Target, a phosphotransferase system cellobiose-specific component IIA from Halobacteroidaceae: MSQQVNLNKVAFNITLHGGNAKDLAHDALKAAKEGNNERAENLLEEAREEFNKGHEVQSQAMKQDDKEDKVYTNMLLAHAMDHLMAAKSEMVLIEELIELHQKVEG

Starting antibody Fv, numbered sequentially along each chain: VH: EVQLQQSGAELVKPGASVKLSCTSSGFTSTYSVIQWVKQRPEEGLEWIGRIRTVNGNTKYDPKFQGKATITVDTSSNTAYLQLNSLTSEDTALYYCTRIEYLRYKEVNYWGQGTLVTVSA VL: DIQMTQSPASLSASVGETVTITCRASGNIKNLLSWFQQKQGKSPQLLVYSASKLADGVPSRFSGSGSGTQYSLKINSLQPEDFGTYYCQHSRVYPKTFGGGTKLEIK

Modelled complex:
């Protein structure tokens, strides 16, 4: 059946959105270091939305289409989920760094 | 490619309110900043405030706090400026402007302006 | 609030001349300064952002410079289409105040 193909597609989408979220958060930090707070805020909001897209893909996969089937995990999906959580952790720290830069330079 | 179309001129009485609109066409980012700018005759430009389209968060110049309210309707891609308790000091041309922050550059679009005339 | 003082208020020049317009900020704005051109009867248009970066489609005869509290817009070899009013605006903090404008007229 297509169960393994669906899991690989899920893993790809989670990884894509997690990577985009991380990149946008780092771009936001760079903008904040340059004092461009409006650009930093916009990039952070874009990063949050990319993370939310990845999280929605993960959440939908966890619900399962078949009522009696378990959620299947493979190594790609497990790695993708870890990548998304690492991106979230990085975003939280980056948000704190941006706030610190604004206070120090402010 | 992006164009901002503002609502038509307004002639209003002192004490009234008016609501101006600014509709974006073309491909726009959901993470844009829309700002409103006032220009009185023979005066320069005054920044009124801005709204972020993704979440509706606003910032205002303190001079316009209570005078102006900025909102956005993302389904119609339209921003609004409401001006309350109008006086002759509010007679001006009002612009909307849209900022999009791209990774390597900043892009800025302006509407054509809406004239508001406050007259007894 | 950061105030922007723009000078001169008006300027007359001939086609082919080079002119410089300045803006002084009342506090450090960290190169977060934009320049706008407004031709008679038209909307303002962005020329320069981040003090020195040209907006798309802006001719290279325009250049921005400065740092800290002092910023300049230079227009080399003026063309007929360059006459109008120029405004600076900072974006360091809210409110994003404009300078008072410089009207550039043909001599």
């Amino acid at each position: 059946m297509s169960q393994q193909v669906n899991l690989n597609k899920v893993a790809f989408n989670i990884t894509l959105h997690g990577g985009n979220a991380k990149d946008l958060a780092h771009d936001a930090l760079k903008a904040a270091k340059e004092g461009n707070n409006e650009r930093a805020e916009n990039l952070l909001e874009e990063a949050r939305e990319e993370f939310n897209k990845g999280h929605e893909v993960q959440s939908q996969a966890m619900k399962q289409d078949d009522k009696e089937d378990k959620v299947y995990t493979n190594m790609l999906l497990a790695h993708a989920m870890d990548h998304l959580m690492a991106a979230k952790s990085e975003m939280v720290l980056i948000e704190e760094l941006i706030e610190l830069h604004q206070k120090v330079e402010g | 490619e992006v164009q901002l179309q503002q609502s038509g001129a307004e002639l209003v009485k002192p004490g009234a309110s008016v609501k101006l609109s600014c509709t974006s066409s073309g491909f726009t980012s959901t993470y844009s900043v829309i700002q409103w700018v006032k220009q009185r005759p023979e005066e320069g430009l005054e920044w009124i405030g801005r709204i972020r389209t993704v979440n509706g968060n606003t910032k205002y110049d303190p001079k316009f706090q209570g005078k102006a309210t900025i909102t956005v309707d993302t389904s119609s891609n339209t921003a609004y400026l409401q001006l309350n308790s109008l006086t002759s000091e509010d007679t001006a041309l009002y612009y909307c402007t849209r900022i999009e922050y791209l990774r390597y550059k900043e892009v800025n679009y302006w509407g054509q302006g809406t004239l508001v005339t406050v007259s007894a | 609030d950061i105030q922007m003082t723009q000078s001169p208020a008006s300027l007359s020049a001939s086609v082919g001349e080079t002119v410089t317009i300045t803006c002084r900020a009342s506090g450090n704005i960290k190169n977060l300064l934009s320049w706008f051109q407004q031709k008679q009867g038209k909307s303002p248009q962005l020329l320069v952002y981040s003090a020195s970066k040209l907006a798309d489609g802006v001719p290279s005869r325009f250049s921005g410079s400065g740092s800290g509290t002092q910023y300049s817009l230079k227009i080399n070899s003026l063309q007929p289409e360059d006459f109008g009013t120029y405004y600076c605006q900072h974006s360091r903090v809210y409110p994003k105040t404009f300078g008072g404008g410089t009207k550039l007229e043909i001599k």

The target site is mostly helical and strongly acidic. Its glutamates E38, E41, E45, E46 and E49 surround R39 and N42, next to a short loop at G35 and N36. All structures and binding outcomes here are computed, not measured. Each design edits the incumbent, the best sequence so far, and is compared with it.

## Design 1

Heavy-chain Y101H accompanies light-chain K30S. The CDR-H3 tyrosine hydrogen-bonds to target E38 and lies against E38, R39 and N42, while the CDR-L1 lysine pairs with target E105. Predicted affinity decreases, and no reliable pose emerges. Either the smaller ring or the lost charge could be responsible.

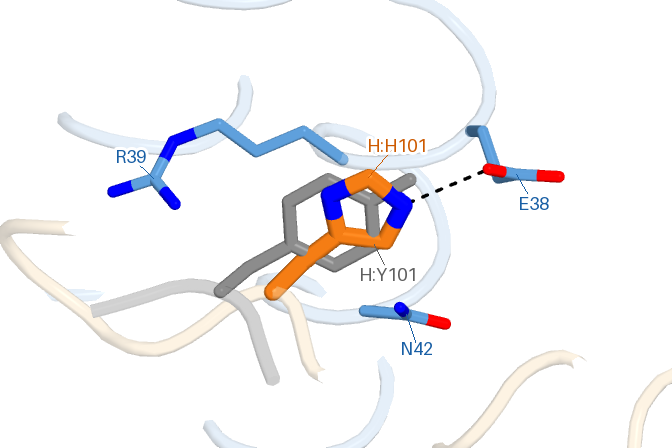
Heavy-chain Y101H with target E38, R39 and N42 (old side chain gray, new orange, target blue). Here and below, any dashes link polar atoms that lie close in one sampled model; only those that persist from model to model count as bonds in the text.

## Design 2

Heavy-chain L102Q changes a CDR-H3 residue whose backbone hydrogen-bonds to target R39. Predicted binding is essentially unchanged, so the incumbent stays. Glutamine keeps that main-chain bond, which may explain the tolerance.

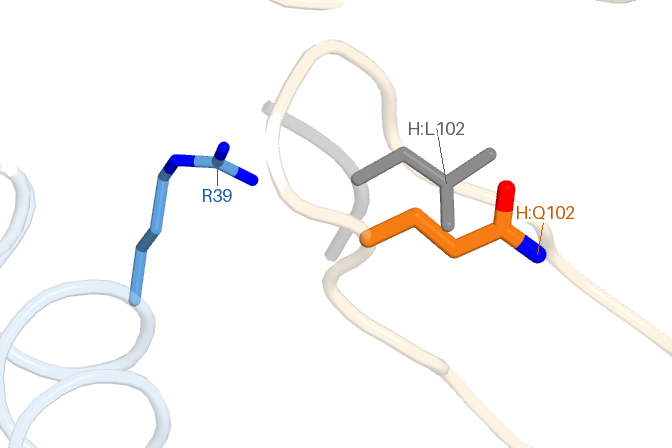
Heavy-chain L102Q beside target R39.

## Design 3

Heavy-chain Y31F/Y101Q edits two tyrosines: the first, in CDR-H1, rests on target E45, E46 and E49, and the second on E38, R39 and N42. The design scores far below the incumbent and cannot be placed reliably. Losing the CDR-H3 ring is a plausible cause, though not isolated here.

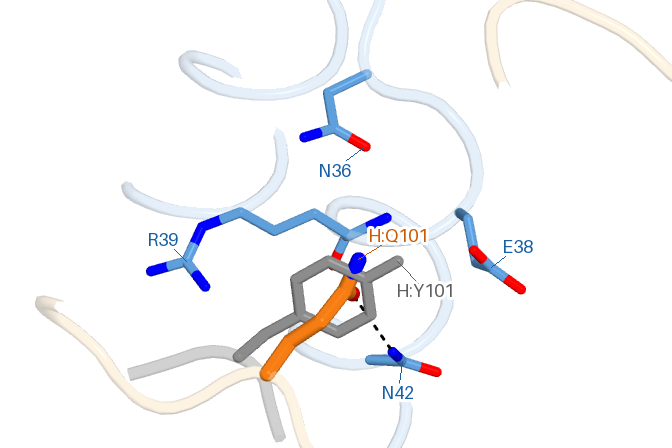
Heavy-chain Y101Q with target N36, E38, R39 and N42.

## Design 4

Heavy-chain V33I/R52L enlarges a CDR-H1 valine touching target E38 and replaces a CDR-H2 arginine salt-bridged to target E41 and E45. Predicted binding is weaker, with an uncertain pose. Leucine cannot pair with glutamates, but crowding by isoleucine may also contribute.

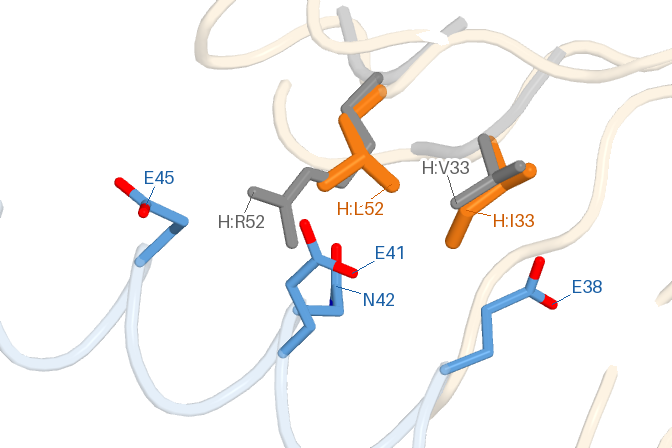
Heavy-chain V33I/R52L with target E38, E41, N42 and E45.

## Design 5

Heavy-chain Y101G removes the side chain covering target E38, R39 and N42. The edit is predicted to destabilize the complex severely. No dependable pose remains, suggesting that the ring anchors CDR-H3, although glycine may also loosen the loop.

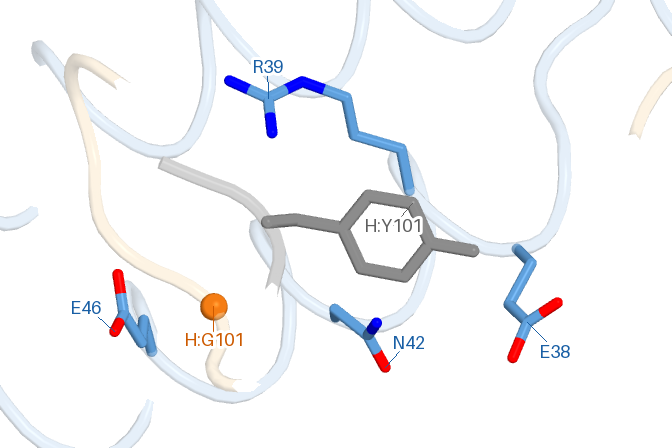
Heavy-chain Y101G with target E38, R39, N42 and E46.

## Design 6

In heavy-chain Y31F/R103K, the original tyrosine contacts target E45, E46 and E49, while the arginine pairs with target D27 and bonds through its backbone to R39. Predicted affinity increases, making this the incumbent. Phenylalanine keeps the packing and adds a backbone hydrogen bond to target N42; lysine retains only the R39 bond. The hydroxyl and the D27 bridge appear dispensable, but neither edit can be credited alone.

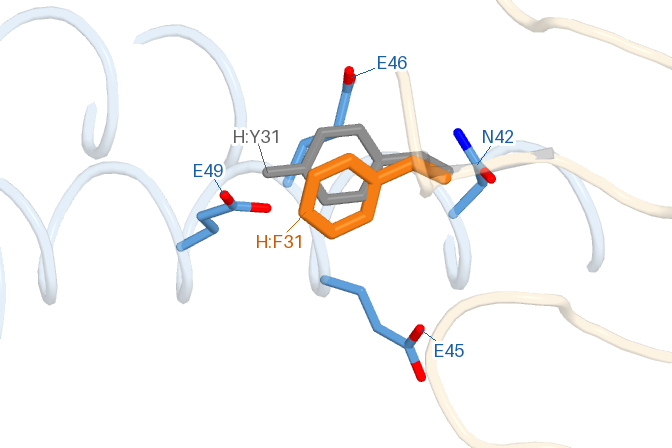
Heavy-chain Y31F with target N42, E45, E46 and E49.

## Design 7

Heavy-chain F31A/L102I removes the ring lying along target E45, E46 and E49 and alters the residue backbone-bonded to target R39. The design scores about level with the incumbent and is not kept. Alanine touches and backbone-bonds to target E46, while isoleucine only grazes R39. These reduced contacts do not explain the unchanged result.

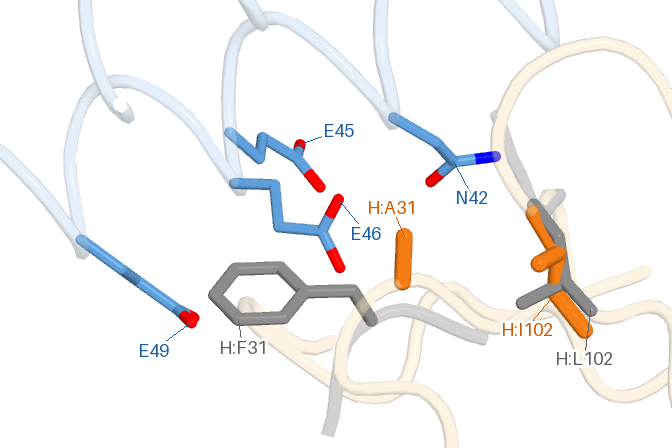
Heavy-chain F31A/L102I with target N42, E45, E46 and E49.

## Design 8

Heavy-chain L102P is paired with light-chain L32F. The first leucine backbone-bonds to target R39; the second, in CDR-L1, sits against target G35 and N36. Predicted binding is much weaker, and the pose is unresolved. Proline may distort CDR-H3, or phenylalanine may crowd the target loop.

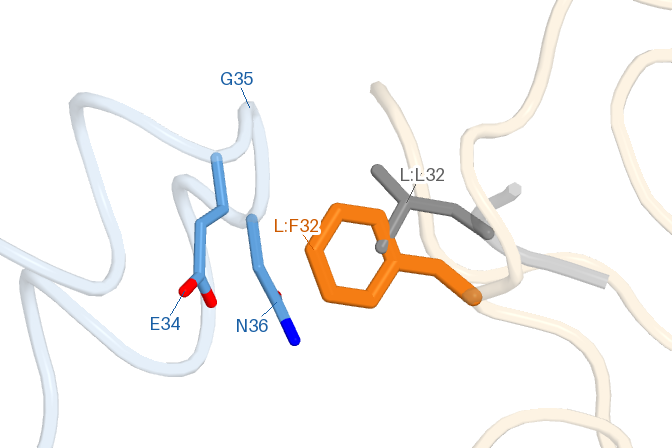
Light-chain L32F with target E34, G35 and N36.

## Design 9

Heavy-chain L102E places an acid at the position backbone-bonded to target R39. Predicted affinity decreases sharply, with no trustworthy pose. Because the similarly sized glutamine is tolerated, repulsion from the acidic surface is the likely reason.

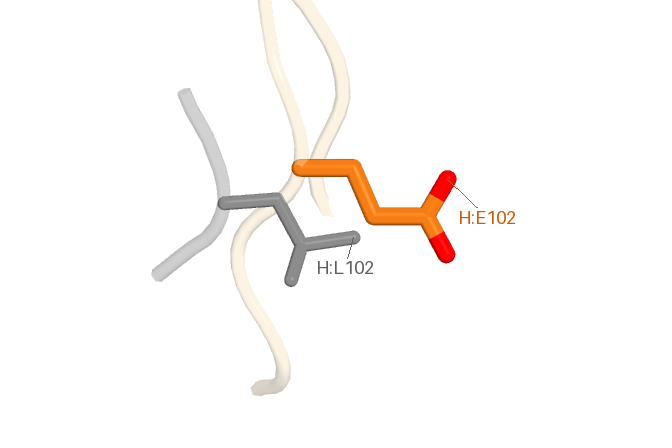
Heavy-chain L102E, superimposed on the incumbent's pose.

## Design 10

Heavy-chain K103Q and light-chain Y94I replace a lysine backbone-bonded to target R39 and a CDR-L3 tyrosine hydrogen-bonded to target E38. The pair scores below the incumbent. Both new residues hardly reach those partners, and the pose shifts: heavy-chain V33 and Y101 lose interactions with target E38, and heavy-chain R52 loses its bridge to E45. Either edit might drive this rearrangement.

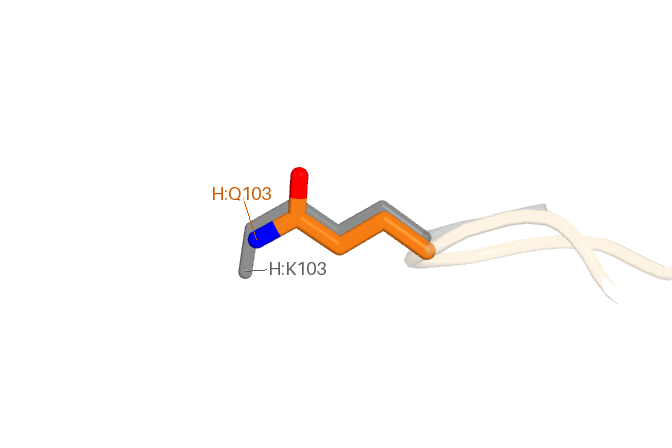
Heavy-chain K103Q, with the incumbent superimposed on the new pose.

## Design 11

Heavy-chain Y101V/Y104E changes the tyrosine spanning target E38, R39 and N42 and another that merely brushes R39. Predicted binding is far weaker, leaving the placement uncertain. Valine probably covers too little surface, and the added acid may be repelled.

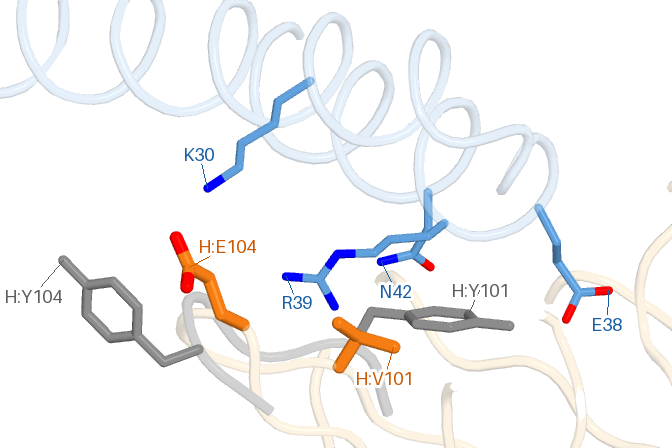
Heavy-chain Y101V/Y104E on the incumbent's pose, with target K30, E38, R39 and N42.

## Design 12

Heavy-chain S29R/R50S edits a CDR-H1 serine without persistent contacts and a CDR-H2 arginine paired with target E38. Predicted affinity holds roughly steady, and the incumbent remains. The new arginine bridges to target E46, while the new serine scarcely meets E38. One salt bridge may compensate for the other.

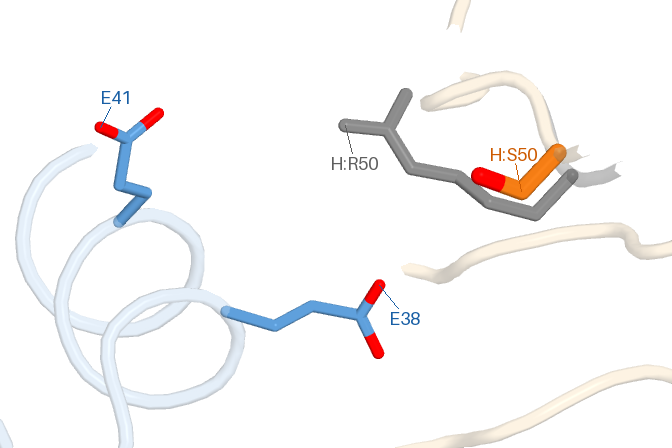
Heavy-chain R50S with target E38 and E41.

## Design 13

Light-chain L32Y replaces the leucine resting on target G35 and N36. This is predicted to destabilize the complex greatly, and no credible pose results. Together with design 8, it suggests little room for an aromatic ring against this loop.

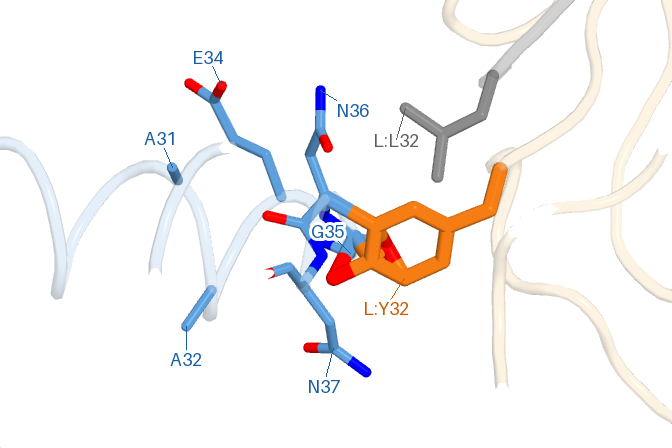
Light-chain L32Y with target A31, A32, E34, G35, N36 and N37.

## Design 14

Heavy-chain Y101L/Y104D again edits the tyrosine over target E38, R39 and N42 and the one skimming R39. Predicted affinity decreases. Leucine preserves the packing without the E38 hydrogen bond, and aspartate makes no lasting contact. Heavy-chain R52 gains contacts with target N42, but heavy-chain K103 loses its bond to R39. The missing ring, the added negative charge or both may be responsible.

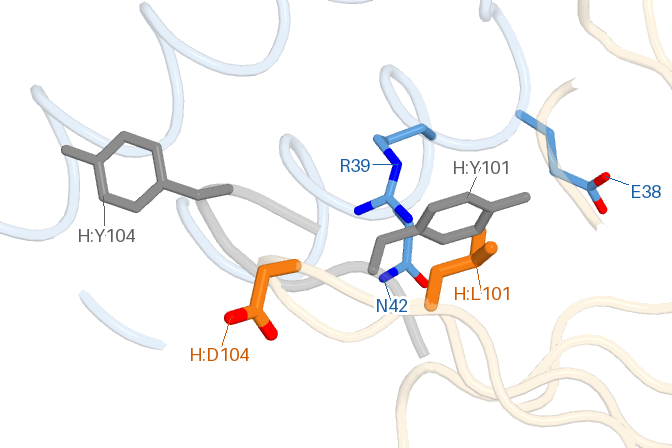
Heavy-chain Y101L/Y104D with target E38, R39 and N42.

## Design 15

Light-chain Y94F removes the hydroxyl from a tyrosine hydrogen-bonded to target E38. Predicted binding is stronger, and the edit is carried forward. Phenylalanine lies against E38, and heavy-chain R52 gains a bridge to E38 and a hydrogen bond to target N42. Meanwhile, heavy-chain V33 and Y101 and light-chain K96 each lose an E38 interaction. Reorganization around this glutamate may help, though the mixed contacts offer no clear explanation.

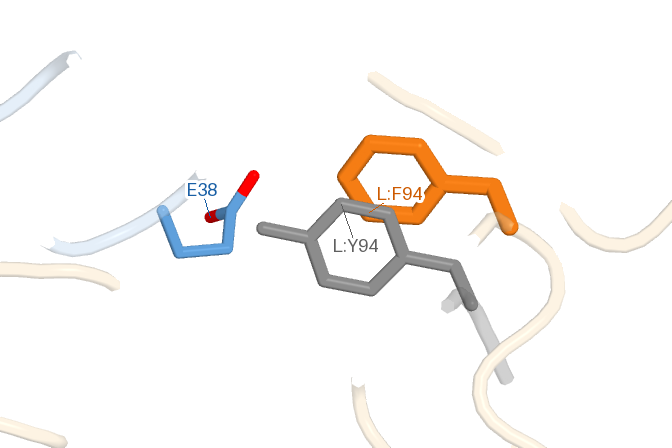
Light-chain Y94F beside target E38.

## Design 16

Heavy-chain R50N replaces the arginine salt-bridged to target E38. The design scores far below the incumbent and lacks a reliable pose. Lost positive charge is the likely cause; design 12 tolerates serine here, but adds an arginine elsewhere and still has light-chain Y94.

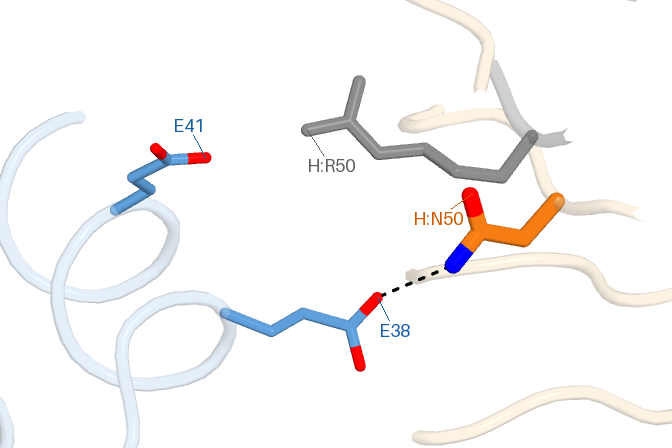
Heavy-chain R50N with target E38 and E41.

## Design 17

Heavy-chain S32A/R52H changes a CDR-H1 serine with no stable contact and an arginine that bridges to target E38 and E45, touches E41 and hydrogen-bonds to N42. The pair is predicted to stabilize the complex and becomes the incumbent. Histidine fits against target E41, N42 and E45, keeping the N42 bond, while alanine just reaches N42. Heavy-chain N55 gains contacts with target E41 and E45, and heavy-chain V33 regains E38 as light-chain F94 loses it. A compact ring may seat CDR-H2 better, but the edits are not tested separately.

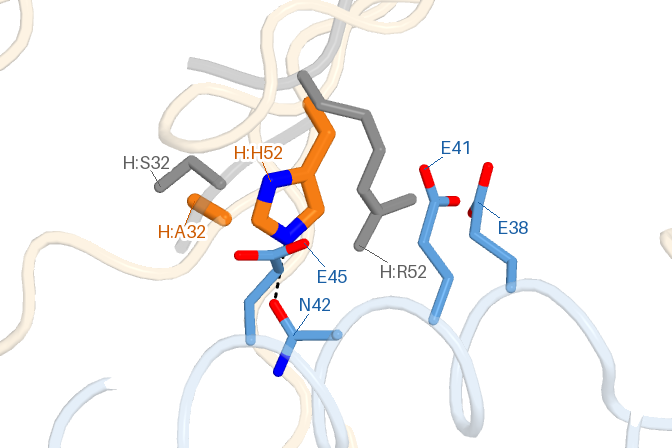
Heavy-chain S32A/R52H with target E38, E41, N42 and E45.

## Final design

The best design combines heavy-chain Y31F/S32A/R52H/R103K with light-chain Y94F. Its predicted binding is far stronger than the starting antibody's, with moderate confidence in the modelled interface.

Final sequence: VH: EVQLQQSGAELVKPGASVKLSCTSSGFTSTFAVIQWVKQRPEEGLEWIGRIHTVNGNTKYDPKFQGKATITVDTSSNTAYLQLNSLTSEDTALYYCTRIEYLKYKEVNYWGQGTLVTVSA VL: DIQMTQSPASLSASVGETVTITCRASGNIKNLLSWFQQKQGKSPQLLVYSASKLADGVPSRFSGSGSGTQYSLKINSLQPEDFGTYYCQHSRVFPKTFGGGTKLEIK

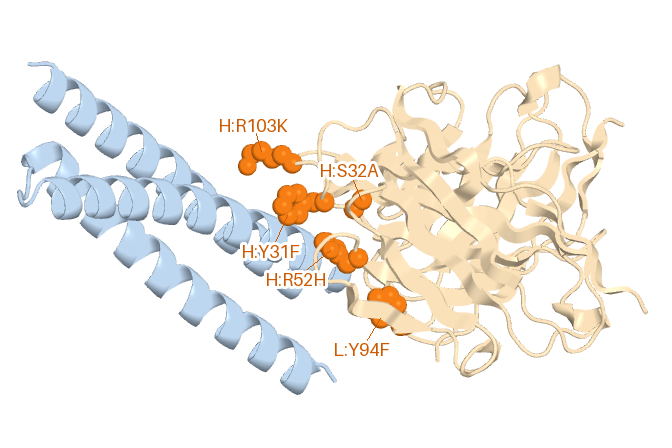
The final complex, with the target pale blue, the binder pale orange and edited side chains as orange spheres.

The predictions favor rings along the target helix, supported by positive charge. Heavy-chain Y101 covers target E38, R39 and N42, and every design replacing it scores lower. Heavy-chain F31 covers target E45, E46 and E49, although alanine is tolerated in one pairing. Heavy-chain H52, introduced with A32, joins heavy-chain N55 and N57 in supplying polar contacts across target E41, N42 and E45.

Basic side chains meet the acids: heavy-chain R50 pairs with target E38 and E41, light-chain K96 with E38, and light-chain K30 with E105. Heavy-chain L102 and K103 hold target R39 through their backbones. The light chain fares best with leucine at 32, against target G35 and N36, and phenylalanine at 94. The predictions disfavor acidic edits in CDR-H3, most clearly at 102, aromatic bulk at light-chain 32, and uncompensated loss of heavy-chain R50.